# Reading a minibinder interface on a DUF952 protein

The surface this binder covers is a patchwork of helix, strand and loop, where exposed hydrophobic side chains lie among charged groups and accessible backbone. It belongs to our target, a DUF952 domain-containing protein from Mycobacteriales.

Target sequence: MCRVSRQAGLPDRQARRMYPHSTPKPPVLLHLCSAAEWQAISAEGEHRPDSLGSVGFVHLSTPEQVHLPANRLFAGRTDLVLLHIDPARLTDPVRWEPGLPTDPEAMVFPHLYGPLPAEAVRDVTPYRPGPDGRFAPFDQPT

The starting minibinder, 86 residues long: MPSLSIESFRRNDDDSPQALEFLYQLFWHAVRRNYGGDADPSSLSDDELADALRDMLARGLAGKGASSAEIEAAARRLLRYVLEKR

In silico complex, binder last:
């Protein structure tokens, strides 16, 4: 049972919660990695990428923004997967923070301040570029 | 995954533009961590950039057997890229 009053504090205003005419989609956070990395994460039980040691967080993305790091770092790669993350299974904080100056103005990205547990991954899907080698935003199933 | 990693960079295995951009992305966030949320590499002196790069690399290589000399060499390689970017 989900009580509106407890969740009403998170977005600060009842108006957002009062859009009852749409079925809320589950929140979807994504982590971009290679299929080989996913196999290692699955075998080890958690993911501690370099960013966790060096800057303190794991990069996550929304479906609408995941193509940005994909195109910046991995254009043309055919071995990538998206890890679909259930935020309710994360025990460390997710903070929404600015990306790089080349990202759209005011866009914030979810940063997980702890290791990514393999058990938070609810699905793994291939993420392939189009014929021009470019990735499109991930189209979340309705 | 191909070797977009701090360890591969330290070993001098990968100086590709993609590896450098990967490390630059991490460094941008390290600057914010060290100097505050509005800080960016263009607002730092060369000495501050060098210090932040060494700190980022040392943290990322902690427990992986990297010597101070290896961290310094990696920091010099990355600093050259960072100065060209700003």
């Amino acid at each position: 049972m989900c009580r509106v009053s407890r969740q009403a504090g998170l977005p600060d205003r009842q108006a957002r919660r009062m859009y009852p005419h749409s079925t809320p989609k589950p929140p979807v956070l994504l982590h971009l990695c290679s299929a080989a990395e996913w196999q290692a994460i699955s075998a080890e039980g958690e993911h501690r990428p370099d960013s966790l040691g060096s800057v303190g967080f794991v990069h996550l993305s929304t479906p609408e923004q995941v193509h940005l790091p994909a195109n910046r770092l991995f254009a043309g790669r055919t071995d990538l997967v998206l890890l679909h993350i259930d935020p309710a299974r994360l025990t460390d904080p997710v903070r929404w923070e600015p990306g790089l100056p080349t990202d759209p103005e005011a866009m914030v990205f979810p940063h997980l301040y702890g290791p990514l547990p393999a058990e938070a991954v609810r699905d793994v899907t291939p993420y392939r570029p189009g014929p021009d080698g470019r990735f499109a935003p991930f189209d979340q199933p309705t | 995954m191909p070797s977009l990693s701090i360890e591969s960079f330290r070993r001098n295995d990968d100086d590709s533009p993609q590896a450098l951009e990967f490390l630059y992305q991490l460094f941008w966030h390290a600057v914010r961590r060290n100097y505050g949320g509005d800080a960016d590499p263009s607002s730092l002196s060369d000495d501050e950039l060098a210090d932040a790069l060494r700190d980022m690399l040392a943290r990322g290589l902690a427990g992986k057997g990297a010597s101070s000399a290896e961290i310094e060499a990696a920091a010099r390689r990355l600093l050259r890229y960072v100065l060209e970017k700003r």

Every structure and binding change here is what a computational model predicts, not something observed at the bench. Each candidate is made from the best design so far, which we call the template, and is compared with it. Mutations are always in the binder.

## The second helix and the residues around it

Binder W28, in the second helix, rests against target L100 and P101. Is the effect of W to Y at position 28 on affinity positive, negative, or null?

Positive, the prediction says. Tyrosine lies against the same residues, so the contacts do not explain the gain, though a smaller ring may fit this loop more comfortably. Y28 enters the template.

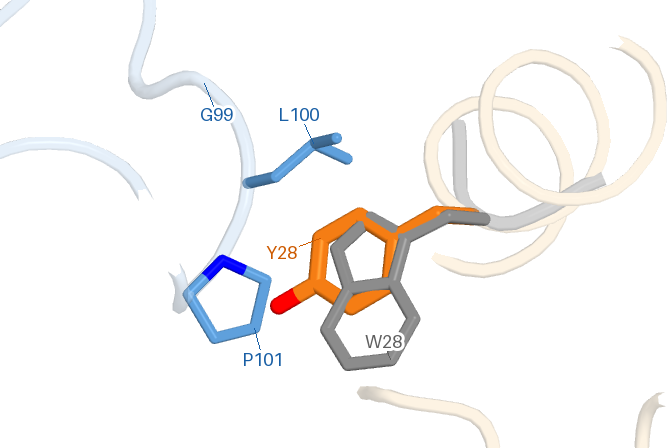
W to Y at position 28 beside target G99, L100 and P101, with the old side chain gray, the new one orange and target residues blue. Here and below, any dashes link polar atoms that lie close in one sampled model; only those that persist from model to model count as bonds in the text.

Binder I6, in the first helix, touches target D50 and hydrogen-bonds to it through the backbone. How does I to R at position 6, with Y to L at position 28 against target L100 and P101, alter recognition?

Predicted recognition worsens sharply, and the template stays. No reliable bound arrangement emerges. Losing either the isoleucine's packing or the aromatic ring could be responsible.

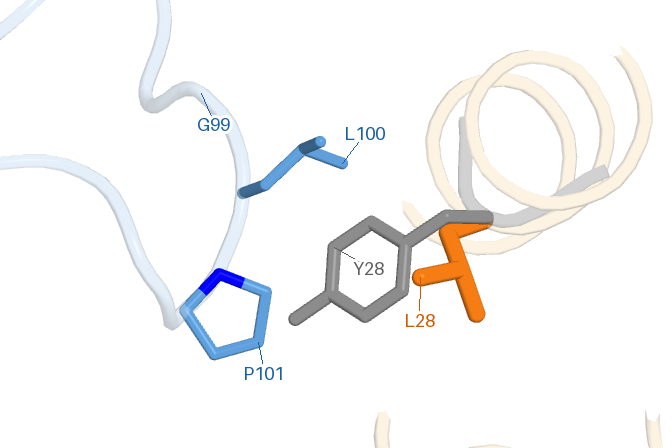
Y to L at position 28, laid onto the template's pose, with target G99, L100 and P101.

Binder L26 sits within the second helix, against target S51. Is the interaction likely to be reinforced by L to P at position 26?

No, it is predicted to be badly undermined, and we keep leucine. The binder cannot be placed with confidence. Proline lacks the amide hydrogen a helix needs, so it probably distorts the helix that carries most of the interface.

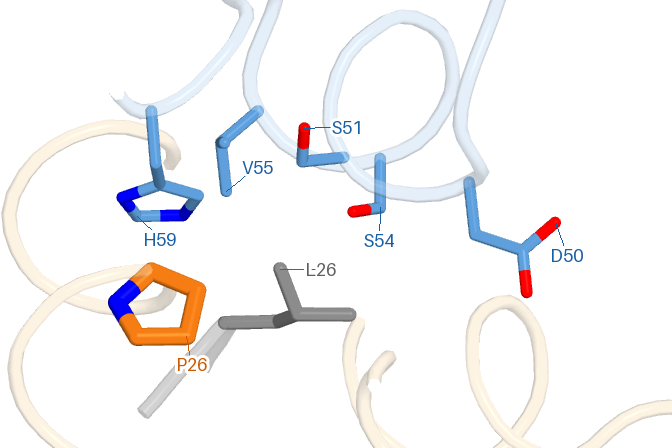
L to P at position 26, with target D50, S51, S54, V55 and H59.

Binder Q25 touches target R72, L73 and L100, while G37, in a binder loop, makes no lasting contact. Could Q to E at position 25 and G to P at position 37 boost binding?

Yes, predicted binding rises, and both mutations are carried forward. E25 forms a salt bridge with target R72 and a hydrogen bond to H59, and still touches L100. Charge pairing is the likeliest explanation, although P37, which stays clear of the target, might contribute by stiffening its loop.

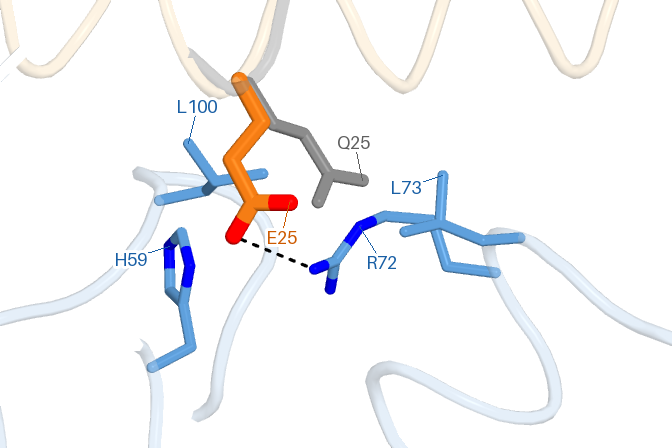
Q to E at position 25, with target H59, R72, L73 and L100.

## The N-terminal loop and the helical face

Binder S3 has no steady partner on the target. How would you characterise the impact of S to T at position 3 on the bound state?

Its computed stability is about the same, so serine stays. Threonine finds no partner either. Binder P2 gains a backbone hydrogen bond to target R77, which shows that an added contact need not improve a design.

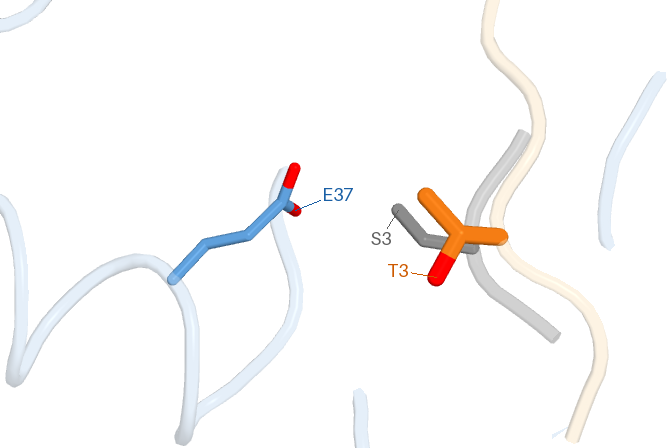
S to T at position 3, with target E37.

Binder M1 lies against target R77, and Q18, in the second helix, grazes target L73. How would you describe the impact of M to F at position 1 and Q to Y at position 18?

Strongly negative, by prediction, and neither is kept. Perhaps one of the rigid rings is hard to accommodate, but with no trustworthy pose we have no contacts to tell us.

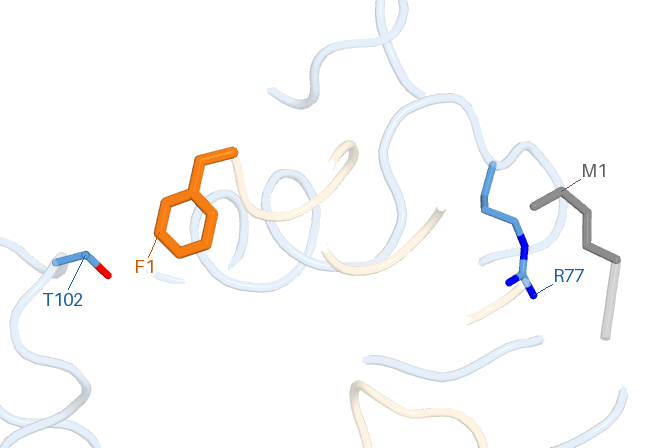
M to F at position 1, laid onto the template's pose, with target R77 and T102.

Binder F22 rests on target L73. More faintly, binder P2 brushes target R77, binder R33 brushes target S54, V55 and G56, and binder D40 brushes target P101. Take P to A at position 2, F to N at position 22, R to L at position 33 and D to E at position 40. Does affinity rise, fall or hold?

It is predicted to fall steeply, so the template stands. N22 still meets target L73 and L33 settles on target V55, but A2 makes only glancing contact, E40 has no steady partner, and binder L4 loses target F74. Putting a small polar amide against a leucine is a plausible cost, though this candidate does not isolate it.

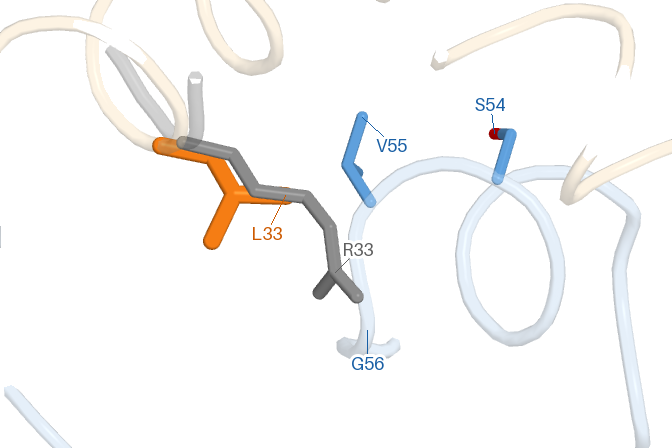
R to L at position 33, with target S54, V55 and G56.

Return to binder M1, on target R77, and add L23, a second-helix residue with no stable target contact. What do M to P at position 1 and L to M at position 23 do to recognition?

Modelled recognition improves, and both join the template. P1 still lies against target R77 and M23 remains off the interface, so the contacts leave the gain unexplained.

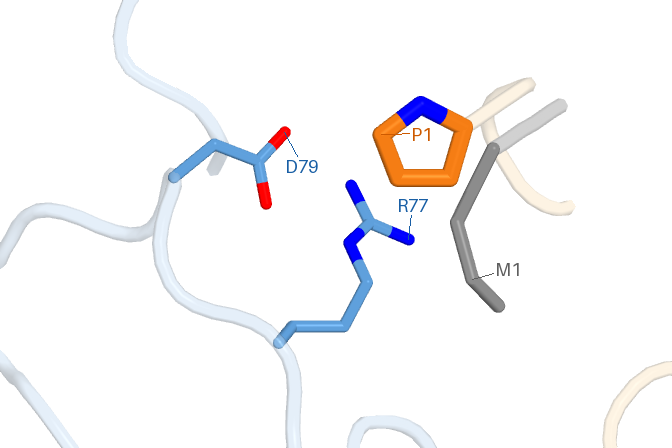
M to P at position 1, with target R77 and D79.

Binder L4 touches target L73 and F74, whereas the binder's A52 and L53, in the third helix, and S67, in a loop, have no regular target partners. Is the interaction likely to be reinforced by L to P at position 4, A to V at position 52, L to A at position 53 and S to T at position 67?

Yes, the model expects so, and all are adopted. P4 keeps hold of target F74. Binder P1 trades packing on target R77 for a backbone hydrogen bond, binder S3 hydrogen-bonds to target E37, and binder F22 reaches target D50. Proline may hold the loop in a shape that suits these contacts, but the other mutations could share the credit.

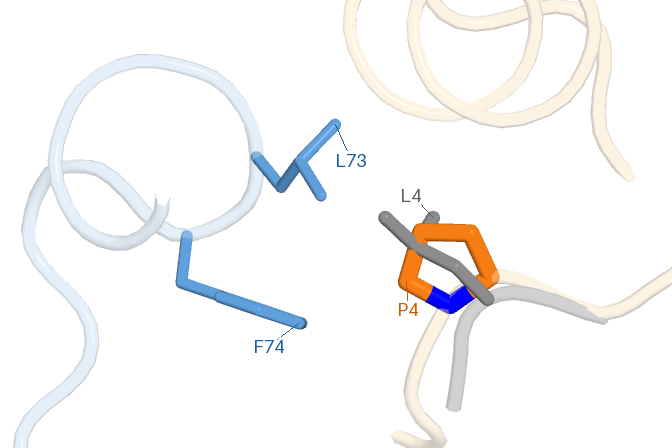
L to P at position 4, with target L73 and F74.

## Charged groups and backbone contacts

Binder P4 sits on target F74, and binder S5 skims target D50. In the second helix, E25 pairs with target R72, and R32 hydrogen-bonds to the backbone of target P98 and G99. Could P to L at position 4, S to E at position 5, E to R at position 25 and R to F at position 32 strengthen binding?

No, predicted binding drops a long way, and we discard the candidate. L4 regains target L73, but E5 approaches the target's acidic E37 and D50. R25 finds a salt bridge with target D103 yet lies beside the positive R72, and F32 loses the backbone bonds. Charge repulsion and lost hydrogen bonds probably act together.

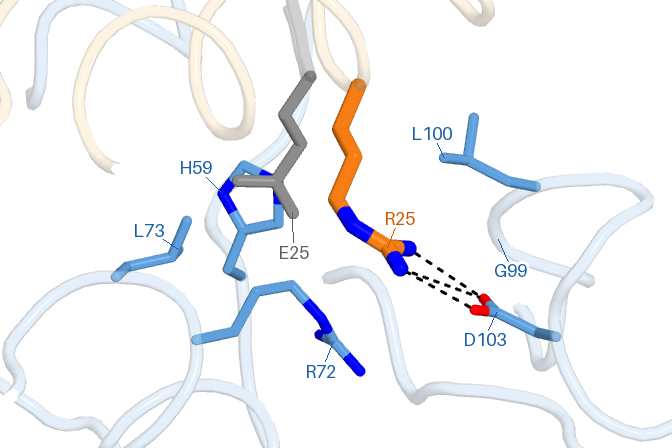
E to R at position 25, with target H59, R72, L73, G99, L100 and D103.

Binder P2 only just reaches target R77. What is the impact of P to K at position 2 on the bound state?

Its predicted stability hardly moves, and proline remains. K2 makes a backbone hydrogen bond to target R77, while binder P1 gives up its own and returns to packing there. The bond seems simply to change hands.

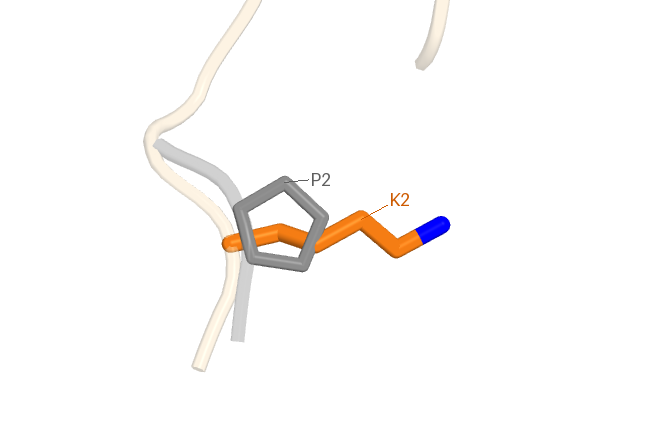
P to K at position 2, with no target residue close enough to be drawn.

## The surface around target S51 and V55

Binder H29 lies on target V55 and F57, and binder I6 on target D50. Is the effect of I to W at position 6 and H to V at position 29 positive, negative, or null?

Heavily negative for computed affinity, so neither survives. Both keep their partners and W6 adds target S54, but binder F22 leaves target D50. These shifts hardly account for so large a loss. Tryptophan may crowd the site, or valine, which is short and less suited to helices, may serve poorly at position 29.

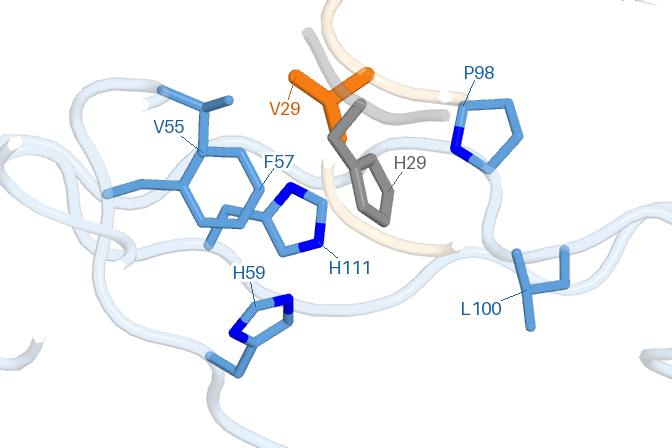
H to V at position 29, with target V55, F57, H59, P98, L100 and H111.

With binder I6 on target D50 and binder L26 on target S51, how do I to A at position 6 and L to Y at position 26 alter recognition?

It becomes far worse in the model, and the template is unchanged. A6 keeps its contacts with target D50, Y26 extends to target V55, and the N-terminal loop gains backbone bonds. However, binder Q18 loses target L73 and binder F22 loses target D50. The larger ring may nudge the helix out of place, and alanine may pack less well than isoleucine.

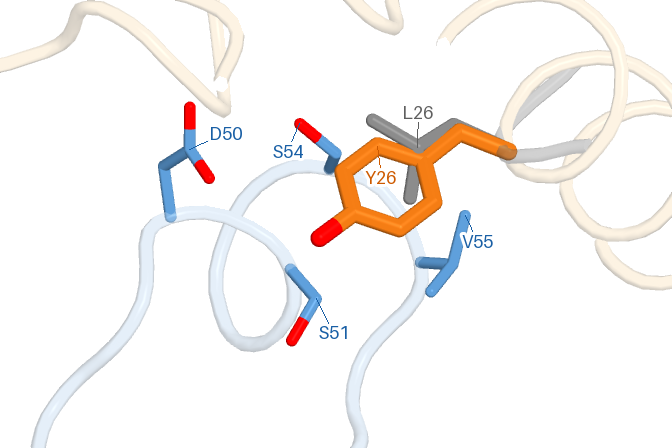
L to Y at position 26, with target D50, S51, S54 and V55.

Binder F22 covers target D50 and L73, binder L26 meets target S51, and binder Y28 lies on target L100 and P101. From the third helix, M56 grazes target S54 and V55. Would F to V at position 22, L to H at position 26, Y to M at position 28 and M to T at position 56 reinforce the interaction?

No, it is predicted to be severely weakened, and we set the candidate aside. No dependable pose is found. Replacing so much of the helix's packing face plausibly spoils the fit, but we cannot single out a mutation.

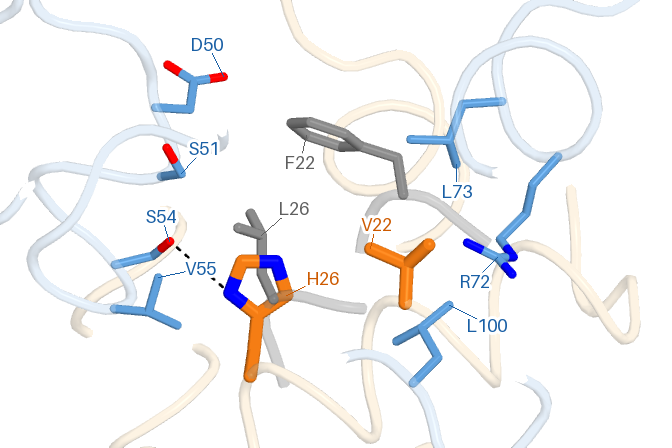
L to H at position 26 and F to V at position 22, with target D50, S51, S54, V55, R72, L73 and L100.

Binder E21 leans on target R72, and binder H29 on target V55 and F57. Could E to R at position 21 and H to F at position 29 boost binding?

No, binding is expected to stay about level, and the template holds. R21 hydrogen-bonds to the backbone of target R72 and touches L73. F29 keeps the old partners and adds target H59, G99, L100 and H111. A larger ring apparently fits here, though any benefit might be offset by placing arginine beside arginine.

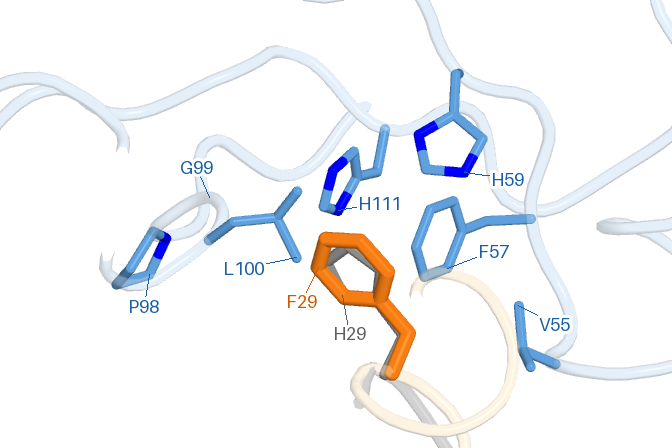
H to F at position 29, with target V55, F57, H59, P98, G99, L100 and H111.

Consider binder L26 again, against target S51. How would you characterise the impact of L to F at position 26, on its own?

The bound state is predicted to be destabilised, so leucine stays. F26 spreads onto target D50 and S54, but binder S3, F22 and R33 lose their contacts with target E37, D50 and V55, respectively. The ring appears to make room for itself at the expense of other parts of the interface.

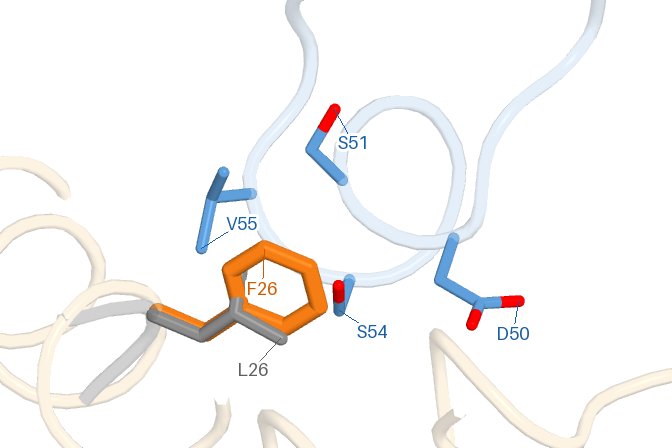
L to F at position 26, with target D50, S51, S54 and V55.

Binder L26 touches target S51, while binder R32 holds the backbone of target P98 and G99. How would you describe the impact of L to Y at position 26 and R to M at position 32?

Very negative, according to the prediction, and both are dropped. Y26 reaches target D50 as binder F22 loses it, just as with phenylalanine at position 26. M32 merely brushes the target loop, and its side chain cannot donate hydrogen bonds. Crowding and the missing bonds probably both contribute.

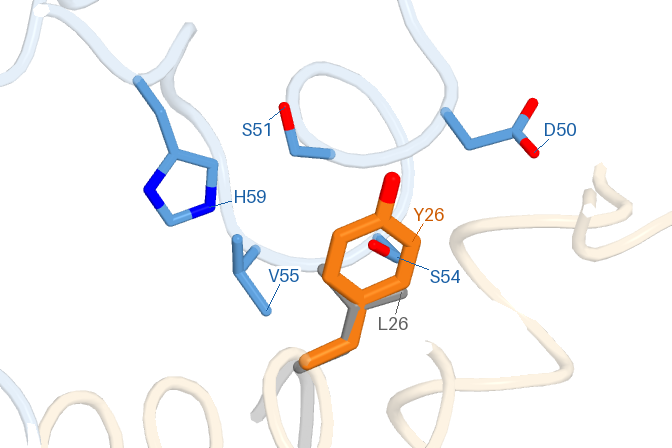
L to Y at position 26, with target D50, S51, S54, V55 and H59.

## The whole interface

The best design is the template that carries P1, P4, M23, E25, Y28, P37, V52, A53 and T67. It is predicted to bind far better than the start, and its interface is modelled with confidence.

Final sequence: PPSPSIESFRRNDDDSPQALEFMYELFYHAVRRNYGPDADPSSLSDDELADVARDMLARGLAGKGATSAEIEAAARRLLRYVLEKR

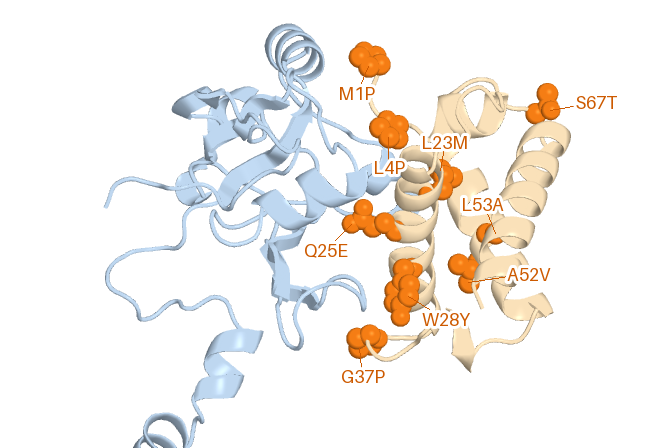
The final complex, with the target pale blue, the binder pale orange and side chains that differ from the start as orange spheres.

So what does this target want? The predictions favor an unbroken second helix, with an acidic side chain at position 25 facing target R72, leucine at 26 against target S51, and tyrosine at 28 on target L100 and P101. The evidence is cleanest at 26 and 28, where mutations are tested alone. Combined mutations suggest keeping a large hydrophobic residue at 22, a ring such as histidine or phenylalanine at 29, and arginine at 32 to bond with the target's backbone.

Near the binder's N-terminus, the predictions favor designs with prolines at 1 and 4, beside target R77 and F74, and isoleucine at 6 on target D50, though none of these is tested alone. They disfavor proline or a bulky ring at 26 and, less directly, acidic residues near target E37 and D50 or a positive charge at 25. They also warn against adding contacts that displace those already in place.